Design review of an antibody Fv against the ferredoxin-type protein NapF

The binder covered a patch of short helices and cysteine-rich loops on NapF from a Rhodocyclaceae bacterium, where proline, alanine and leucine lay among charged side chains. All structures and binding outcomes described here were computational estimates, and none was measured.

Target sequence: MRSSGASSLQPQRRLFLLGRVVSRTFPRPPGTLPDADLASQCDACGLCAQACPSHIIVMTERLPRLDFSAGECTFCQRCGEACPTGAIRPSEERRLSWQATIGAACLAIRGVECRTCGEHCDARAIRFRPVAGRPRLPEVDPESCTGCGACMAPCPTAAIEFNPMTECTA

Starting design: VH: EVQLVQSGAEVKKPGESLRISCKGSGYDFTSSIISWVRQMPGKGLEWMGRILIRFDIINYSPSFQGHVTLSADKSISTAYLQWSSLKASDTAIYYCARQGYKYYHESDSWGQGTLVTVSS VL: DIQMTQSPSSLSASVGDRVTITCRASQSFSKNLNWYQQKPGKAPKLLIYAVDKLQSGVPSRFSGRLSGTDFTLTISSLQPEDFATYYCQQRDYPLITFGQGTKVEIK

Computed backbone of the complex, before any changes:
């Protein structure tokens, strides 16, 4: 499958900035087995993608991943309910393992008034910090962010990335 | 306690229509996935397709696409396998199977099979 | 396309013997492979799912393994109730296919 391009995580090149190797992992639907077990239980049928009301599940390398360019996860559990093999289970957890971060392309960071990400964040995880003589700057509260992806597609400059929570910045 | 009970044996002629049934009990039928498997006389097993009851989503094996129809009636906990026009080569035992306890293969319950005989 | 070649087609064994049945995939994008047991006149029964995971209620003498392109079912000490036909099933949608079957007979 051809890459959608602007996925939630760019697959490399943090190595030059941080001196570290970037992992090739993807955000998974809520309730998905760990990657080690996922390959042996998923039958690559794509039923989870068909069941997703937001159409954000894409089969990549025959395994399900989230692509927030089409919308958000509403935590509806339909993907787990549709899975025939148990590779995805219905989950009552309303938090994904990845969260949003605001990148340098953000209009507010570049001096242009923009609050679009905050207007789409039902968890109220994005706050706008006042800065003298400049537009307010968006900041993601890691304690409040559910990782739902709702803020990504509306961003006019695609400034929002999703990273695993273990790489979260306070 | 989980049971899948299939309709009785059928004797038909080529060109006739047929619908056989698989009634589930002892579990939440709507949350289940029902697969259908054919076994021709003296032969192995062939996967025909599955229906995700809750979503009414159907996957067919390419070999059976367009030849059979899967459906279900949630109100009576029953899944169906249907032919609009039987062929002599449809002579076989047909099994329904529930795959997984809800979302796993931890329980695997099969119906007793329905013998369909199609003879000219 | 994935083709499953199951071998042997039949075998004779005694109670207590170690029995190994092989399914070879022509290629595999998925490791989702099940093993089923079928006795004459009865519906099949799931033994092993996801290559090596034992279904609830199945005796521990049954085990599954993947080595290279070979999936194997092993019965470590054959019991009288184990004489049956065994099928592998590759679940690499849309081609979900069973192997041809292996009949395990007494003697």
């Amino acid at each position: 499958m051809r890459s959608s391009g602007a996925s939630s995580l760019q697959p490399q090149r943090r190595l030059f900035l941080l001196g570290r190797v970037v992992s090739r992992t993807f955000p998974r639907p809520p309730g998905t087995l760990p990657d080690a077990d996922l390959a042996s239980q998923c039958d690559a049928c794509g039923l989870c993608a068909q069941a997703c009301p937001s159409h954000i599940i894409v089969m990549t390398e025959r395994l399900p991943r989230l692509d927030f360019s089409a919308g958000e996860c509403t935590f509806c559990q339909r993907c787990g309910e549709a899975c025939p093999t148990g590779a995805i289970r219905p989950s009552e957890e309303r938090r994904l393992s990845w969260q949003a971060t605001i990148g340098a392309a953000c209009l507010a960071i570049r001096g242009v008034e923009c609050r679009t990400c905050g207007e789409h964040c039902d968890a109220r995880a994005i706050r706008f910090r006042p800065v003298a003589g400049r537009p307010r700057l968006p900041e993601v509260d890691p304690e409040s962010c559910t990782g739902c992806g709702a803020c990504m597609a509306p961003c006019p400059t695609a400034a929002i990335e999703f990273n695993p929570m273990t790489e979260c910045t306070a | 306690e989980v049971q899948l009970v299939q309709s009785g044996a059928e004797v038909k002629k080529p060109g006739e229509s047929l619908r056989i049934s698989c009634k589930g009990s002892g579990y939440d039928f709507t949350s289940s996935i029902i697969s259908w498997v054919r076994q021709m006389p003296g032969k192995g097993l062939e996967w025909m397709g599955r229906i995700l009851i809750r979503f009414d989503i159907i996957n067919y094996s390419p070999s059976f696409q367009g030849h059979v129809t899967l459906s279900a009636d949630k109100s009576i906990s029953t899944a169906y396998l249907q032919w609009s026009s039987l062929k002599a080569s449809d002579t076989a035992i047909y099994y329904c199977a529930r795959q997984g306890y809800k979302y796993y293969h931890e329980s695997d319950s099969w119906g007793q099979g329905t013998l369909v005989t199609v003879s000219s | 396309d994935i083709q499953m070649t199951q071998s042997p087609s039949s075998l004779s064994a005694s109670v207590g013997d170690r029995v190994t049945i092989t399914c070879r995939a022509s290629q595999s994008f998925s490791k989702n492979l099940n093993w089923y047991q079928q006795k004459p006149g009865k519906a099949p029964k799931l033994l092993i799912y996801a290559v090596d995971k034992l279904q609830s209620g199945v005796p521990s003498r049954f085990s599954g393994r993947l080595s290279g392109t070979d999936f194997t079912l092993t019965i470590s000490s054959l019991q009288p109730e184990d004489f049956a036909t065994y099928y592998c099933q590759q679940r690499d949608y849309p081609l979900i296919t069973f192997g041809q079957g292996t009949k395990v007979e007494i003697k």

Numbering is sequential along each chain, not an antibody scheme. Binder residues are labelled VH or VL, and all others are the target's. At the start, VH Ile33 rested on Pro84, and VH Phe55 covered Ala51, Arg78, Glu81 and Ala82. Salt bridges joined VH Arg50 to Asp43 and VL Asp92 to Arg62.

In round 1, following VH isoleucine 33 to threonine, VH arginine 50 to leucine and VL arginine 91 to asparagine, the complex was predicted to be far less stable. Both VH residues had touched Pro84, and leucine could not replace arginine's salt bridge to Asp43. Those losses may have mattered, but the variant could not be placed reliably. The starting design stayed.

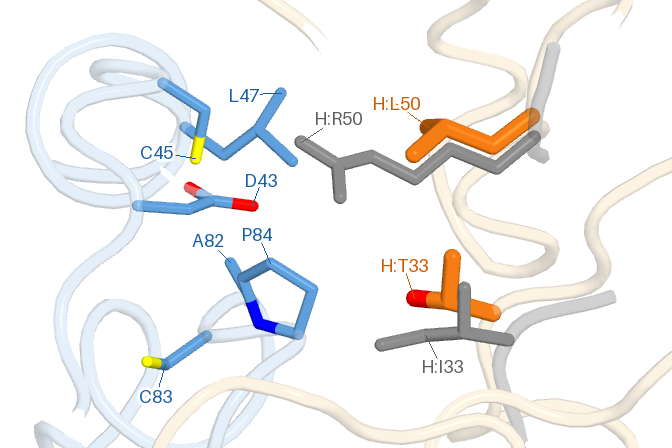
VH arginine 50 to leucine and VH isoleucine 33 to threonine are overlaid on the earlier pose near Asp43 and Pro84, with old side chains gray, new ones orange and target residues blue. These views use one predicted model apiece and draw its polar contacts as dashes; only those that persist from model to model count as bonds in the text.

In round 2, predicted affinity for VH phenylalanine 55 to leucine, VL arginine 91 to serine and VL tyrosine 93 to glycine was compromised. The substitutions removed the ring lying on Ala51 and Ala82, an arginine grazing Asp43, and the ring against Cys45. Without a dependable model, their effects could not be separated, and none was kept.

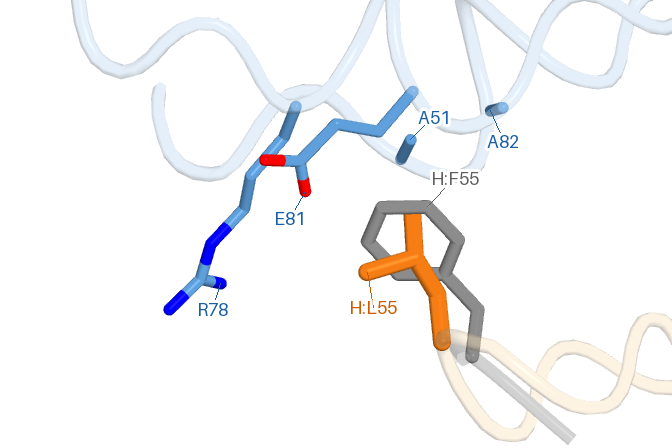
VH phenylalanine 55 to leucine is shown with Ala51, Arg78, Glu81 and Ala82.

In round 3, VH isoleucine 33 to valine, VH arginine 54 to tryptophan and VH tyrosine 103 to tryptophan greatly weakened predicted binding. The original residues had met Pro84, Glu81 and Pro90, respectively. The new arrangement was uncertain, though bulky indoles and the loss of a positive charge beside Glu81 were plausible liabilities.

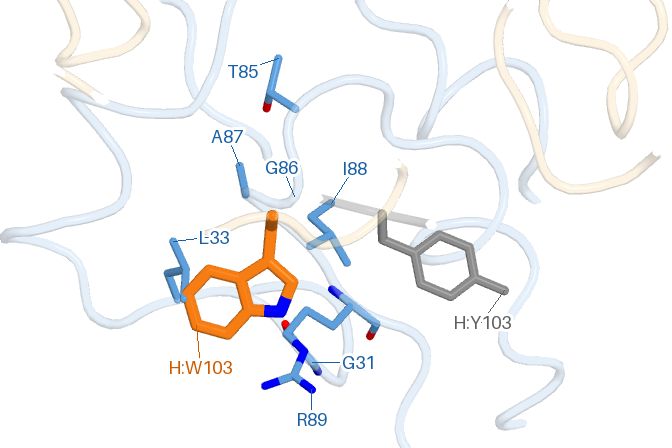
VH tyrosine 103 to tryptophan is overlaid on the earlier pose near Thr85, Gly86 and Arg89.

In round 4, after VH arginine 54 to lysine, VH lysine 102 to tyrosine and VH tyrosine 104 to proline, the modelled complex was more stable. The binder shifted, and VH Lys54 formed a salt bridge with Glu81, where arginine had only rested. In CDR-H3, VH Tyr102 engaged a previously idle position, touching Thr85 and making a main-chain hydrogen bond with Pro84. VH Pro104 made no lasting contact. Either new polar link may have helped, and this became the best design so far.

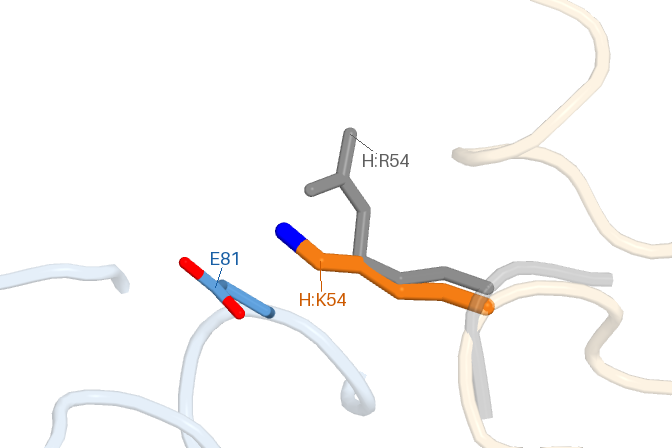
VH arginine 54 to lysine is shown beside Glu81, with the old binder overlaid on the new pose.

In round 5, expected affinity for VH tyrosine 101 to methionine with VL arginine 91 to aspartate was severely compromised. The tyrosine had lain against Cys83 and Pro84 and hydrogen-bonded to the Glu81 backbone. The aspartate reversed a charge near Asp43, suggesting repulsion, although no trustworthy structure emerged. Both were dropped.

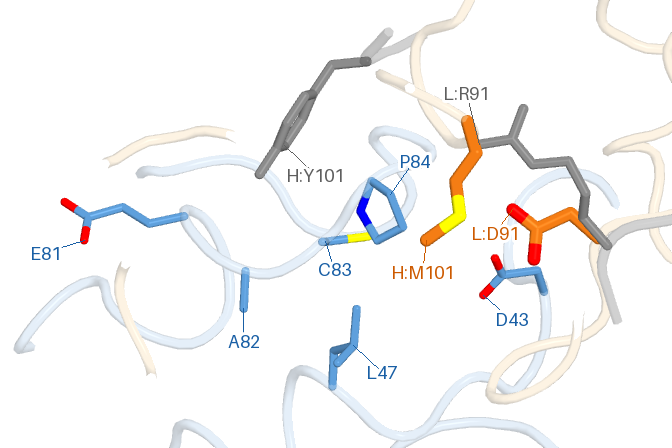
VH tyrosine 101 to methionine and VL arginine 91 to aspartate are overlaid on the earlier pose near Asp43, Glu81 and Pro84.

In round 6, VH phenylalanine 55 to leucine, VH glutamine 99 to arginine and VH tyrosine 101 to methionine improved predicted binding. Where glutamine had only brushed Pro84, VH Arg99 pressed against it and paired with the Asp43 carboxylate. VH Met101 offered a flexible nonpolar chain to Ala82 and Pro84, while VH Leu55 kept the ring's contacts except Ala51. As the binder moved, VH Arg50 gained a hydrogen bond to the Cys45 backbone and VH Lys54 lost its salt bridge.

This became the best design so far. Its leucine and methionine had each appeared in a rejected variant, which cast suspicion on the VL Arg91 substitutions that accompanied them there.

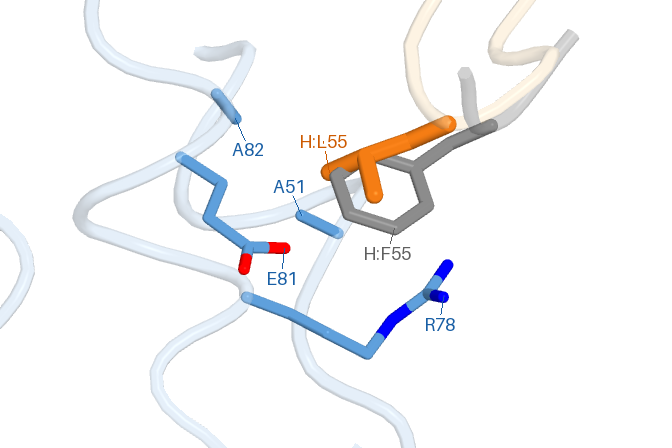
VH phenylalanine 55 to leucine is shown among Ala51, Arg78, Glu81 and Ala82.

In round 7, following VH isoleucine 33 to lysine and VL serine 28 to tryptophan, the computed complex was much less stable. Isoleucine had met the nonpolar ring of Pro84, probably a poor neighbour for a charge, and the serine's backbone had bonded to Arg62. The new contacts could not be established.

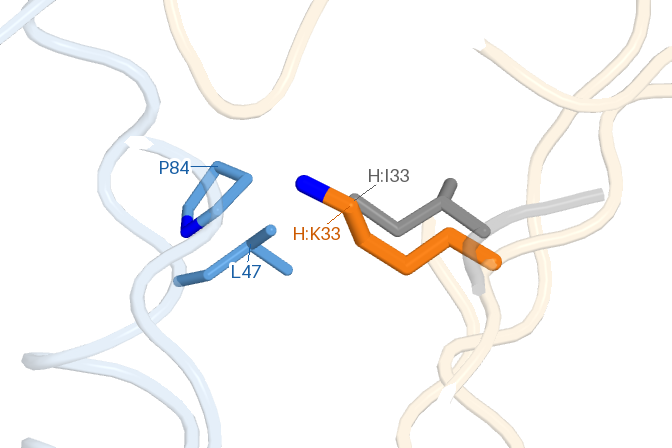
VH isoleucine 33 to lysine is overlaid on the earlier pose near Leu47 and Pro84.

In round 8, predicted affinity for VH leucine 55 to aspartate, VL serine 30 to isoleucine and VL tyrosine 93 to valine fell sharply. No reliable placement emerged, but an acid seemed ill suited to leucine's seat against Glu81 and Ala82. The tyrosine ring over Cys45 and Gly46 was also gone, whereas the serine had hardly touched the target.

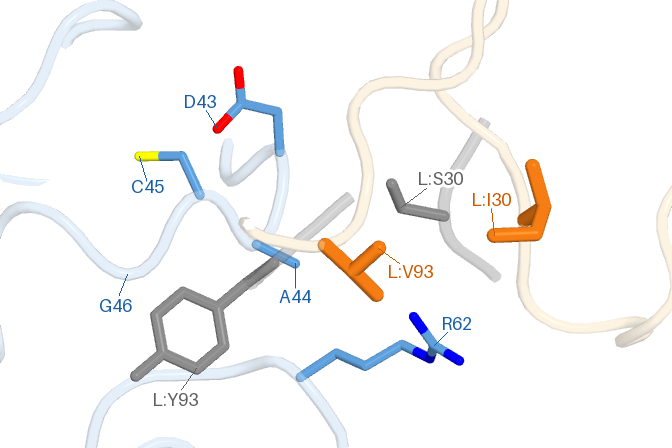
VL tyrosine 93 to valine and VL serine 30 to isoleucine are overlaid on the earlier pose near Asp43, Cys45 and Arg62.

In round 9, VH isoleucine 58 to threonine, VH arginine 99 to asparagine and VH tyrosine 102 to histidine weakened modelled binding. None of the new residues held a steady contact, so the arginine's salt bridge and the tyrosine's backbone bond to Pro84 disappeared. In the shifted complex VH Arg50 took over Asp43, apparently without making up the loss.

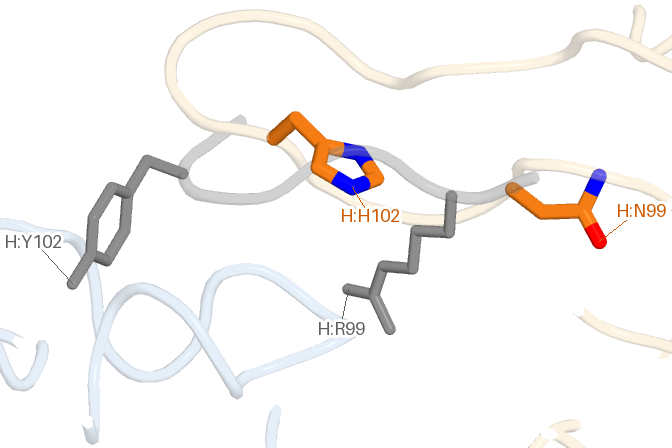
VH tyrosine 102 to histidine and VH arginine 99 to asparagine are shown with the old binder overlaid on the new pose and no target residue close enough to draw.

In round 10, after VH leucine 52 to proline, VL serine 30 to alanine and VL tyrosine 93 to proline, the complex was predicted to be far less stable. Leucine had touched Ala82, and the tyrosine's backbone had bonded to Ala44. Proline restricts the backbone and lacks an amide hydrogen, so either loop may have been disturbed, but the model was too uncertain to tell.

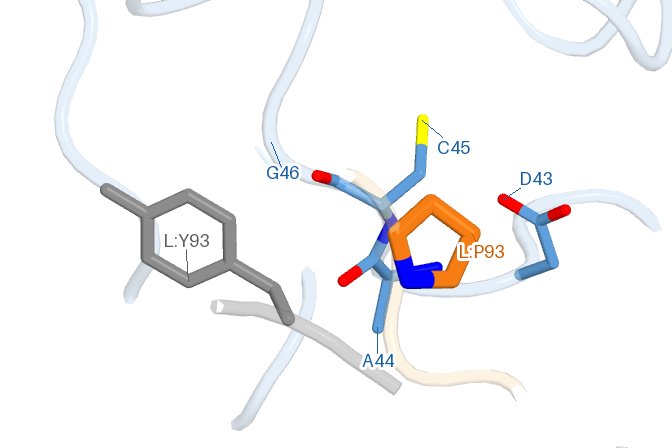
VL tyrosine 93 to proline is overlaid on the earlier pose beside Asp43, Ala44, Cys45 and Gly46.

In round 11, computed affinity for VH isoleucine 33 to aspartate, VH isoleucine 57 to arginine and VL serine 30 to glycine was heavily compromised. Charges replaced one isoleucine on Pro84 and another on Gln50 and Ala51. Burying them would probably be costly, though the variant's position on the target was unresolved.

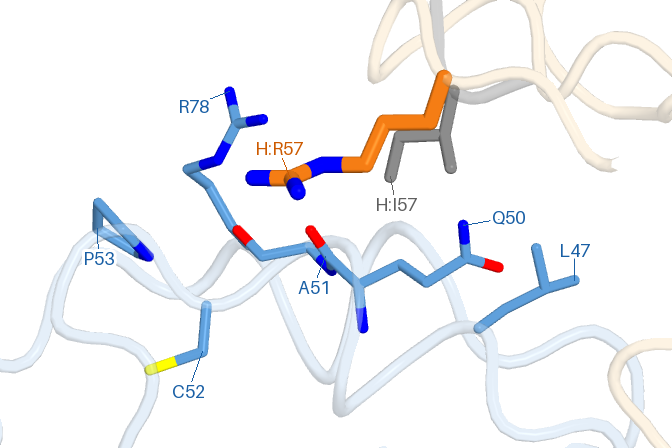
VH isoleucine 57 to arginine is overlaid on the earlier pose near Gln50, Ala51 and Arg78.

In round 12, VH leucine 55 to phenylalanine, VH tyrosine 102 to lysine and VL tyrosine 93 to glycine greatly weakened expected binding. There was no dependable structure to inspect. VH Tyr102 had lain against Gly86 and Arg89, so lysine may have both forfeited that packing and brought like charges together.

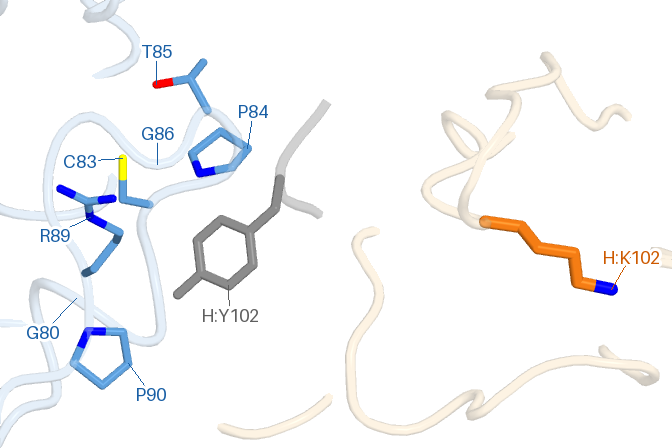
VH tyrosine 102 to lysine is overlaid on the earlier pose near Pro84, Gly86 and Arg89.

In round 13, following VH methionine 101 to isoleucine, VH tyrosine 102 to lysine and VL lysine 31 to asparagine, the modelled complex was far less stable. The branched isoleucine lost methionine's hold on Ala82 and Pro84, and VH Lys102 only grazed Thr85. VL position 31 had no steady contact before or after, which pointed to CDR-H3 as the likelier cause.

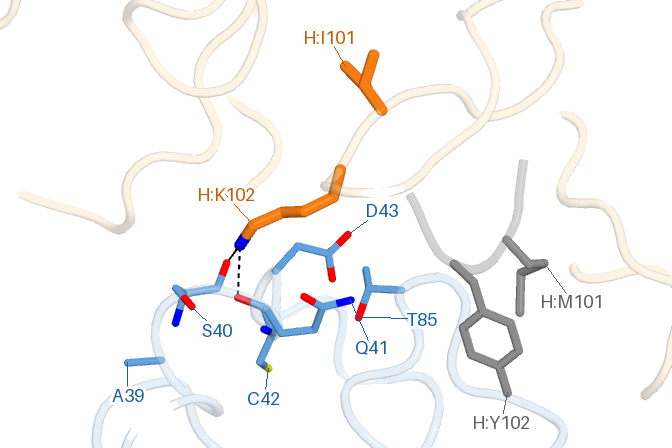
VH tyrosine 102 to lysine and VH methionine 101 to isoleucine are shown near Gln41, Asp43 and Thr85, with the old binder overlaid on the new pose.

In round 14, predicted affinity for VH isoleucine 33 to valine, VH leucine 55 to isoleucine and VL serine 30 to methionine was reduced. The binder shifted, with VH Val33 still on Pro84 and VL Met30 disengaged. VH Ile55 kept Ala82 but lost Arg78 and Glu81, suggesting that shape mattered there as well as hydrophobicity.

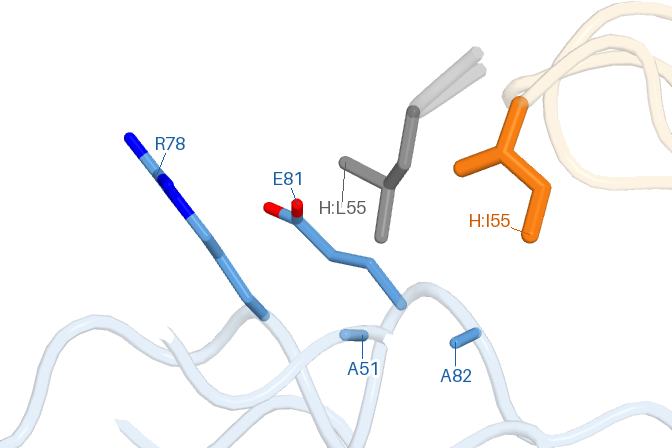
VH leucine 55 to isoleucine is shown with Ala51, Arg78, Glu81 and Ala82.

In round 15, VH asparagine 59 to glutamine and VL phenylalanine 29 to glutamate weakened computed binding. The longer amide left Gln50 to bond with the Cys45 backbone and touch Leu47, contacts that VH Arg50 lost as the binder moved. It may simply have displaced its neighbour. VL Glu29 formed no salt bridge with Arg62, which the phenylalanine had skimmed.

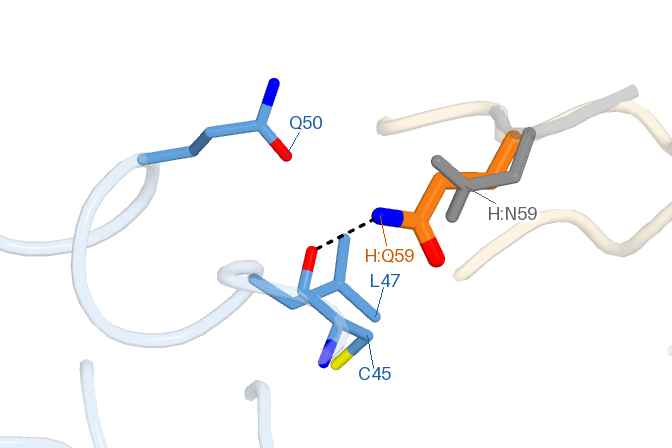
VH asparagine 59 to glutamine is shown near Cys45, Leu47 and Gln50, with the old binder overlaid on the new pose.

In round 16, after VH asparagine 59 to aspartate, VH glycine 100 to lysine and VL phenylalanine 29 to leucine, the predicted complex was less stable. VH Asp59 still touched Gln50 but lost the hydrogen bond, perhaps because a carboxylate cannot donate one. The other two positions remained marginal contacts, and the round 6 design stayed.

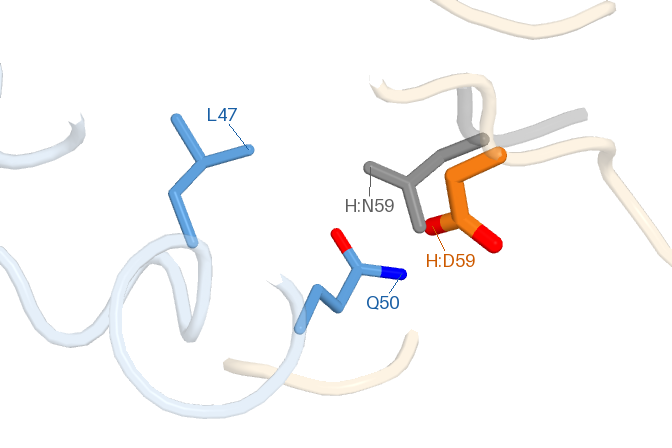
VH asparagine 59 to aspartate is shown beside Leu47 and Gln50.

In round 17, predicted affinity for VH tyrosine 103 to aspartate with VL tyrosine 93 to glycine was improved, and both were kept. VL Gly93 gave up the packing against Cys45 and Gly46, and its main-chain hydrogen bond moved from Ala44 to Asp43. VH position 103 scarcely reached Pro84 either way. These contacts did not explain the gain, and the same glycine had appeared in two rejected variants.

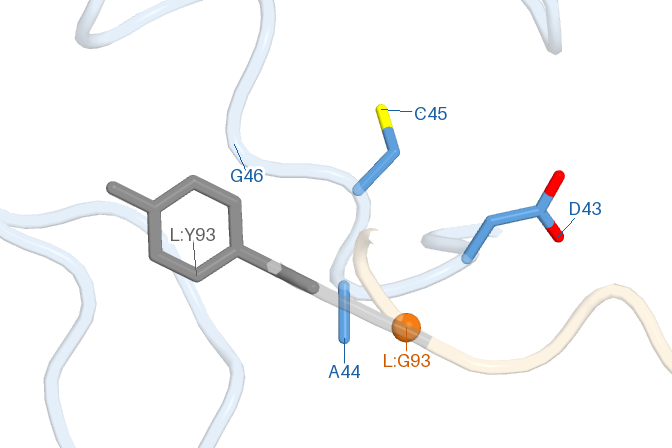
VL tyrosine 93 to glycine is shown beside Asp43, Ala44, Cys45 and Gly46.

The round 17 design was the best overall and was predicted to bind far better than the start. It carried VH Lys54, VH Leu55, VH Arg99, VH Met101, VH Tyr102, VH Asp103, VH Pro104 and VL Gly93.

Final design: VH: EVQLVQSGAEVKKPGESLRISCKGSGYDFTSSIISWVRQMPGKGLEWMGRILIKLDIINYSPSFQGHVTLSADKSISTAYLQWSSLKASDTAIYYCARRGMYDPHESDSWGQGTLVTVSS VL: DIQMTQSPSSLSASVGDRVTITCRASQSFSKNLNWYQQKPGKAPKLLIYAVDKLQSGVPSRFSGRLSGTDFTLTISSLQPEDFATYYCQQRDGPLITFGQGTKVEIK

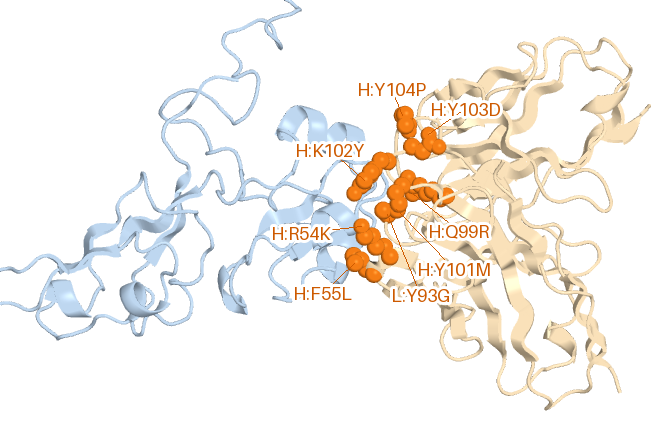
The whole final complex is shown with the target pale blue, the binder pale orange and side chains that differ from the start as orange spheres.

Because substitutions always came in groups, preferences at single positions remained inferences. The predictions favored nonpolar cover for Ala82 and Pro84 from VH Ile33, VH Leu52, VH Leu55 and VH Met101, with VH Ile57 on Ala51. They also favored VH Tyr102, which finally bonded to the backbones of Gly80 and Pro84 and lay against Gly86, Arg89 and Pro90. Around this core sat complementary charges, with VH Arg99 at Asp43, VH Lys54 back at Glu81 and VL Asp92 at Arg62. The short amide of VH Asn59 met Gln50, and VL Gly93 met Asp43 through the backbone alone.

The predictions disfavored variants that put charges at VH positions 33, 55 or 57, prolines at VH 52 and VL 93, or lysine or histidine in place of VH Tyr102. Every variant replacing VL Arg91 or VL Ser30 also fared worse, so even these lightly contacting residues called for caution.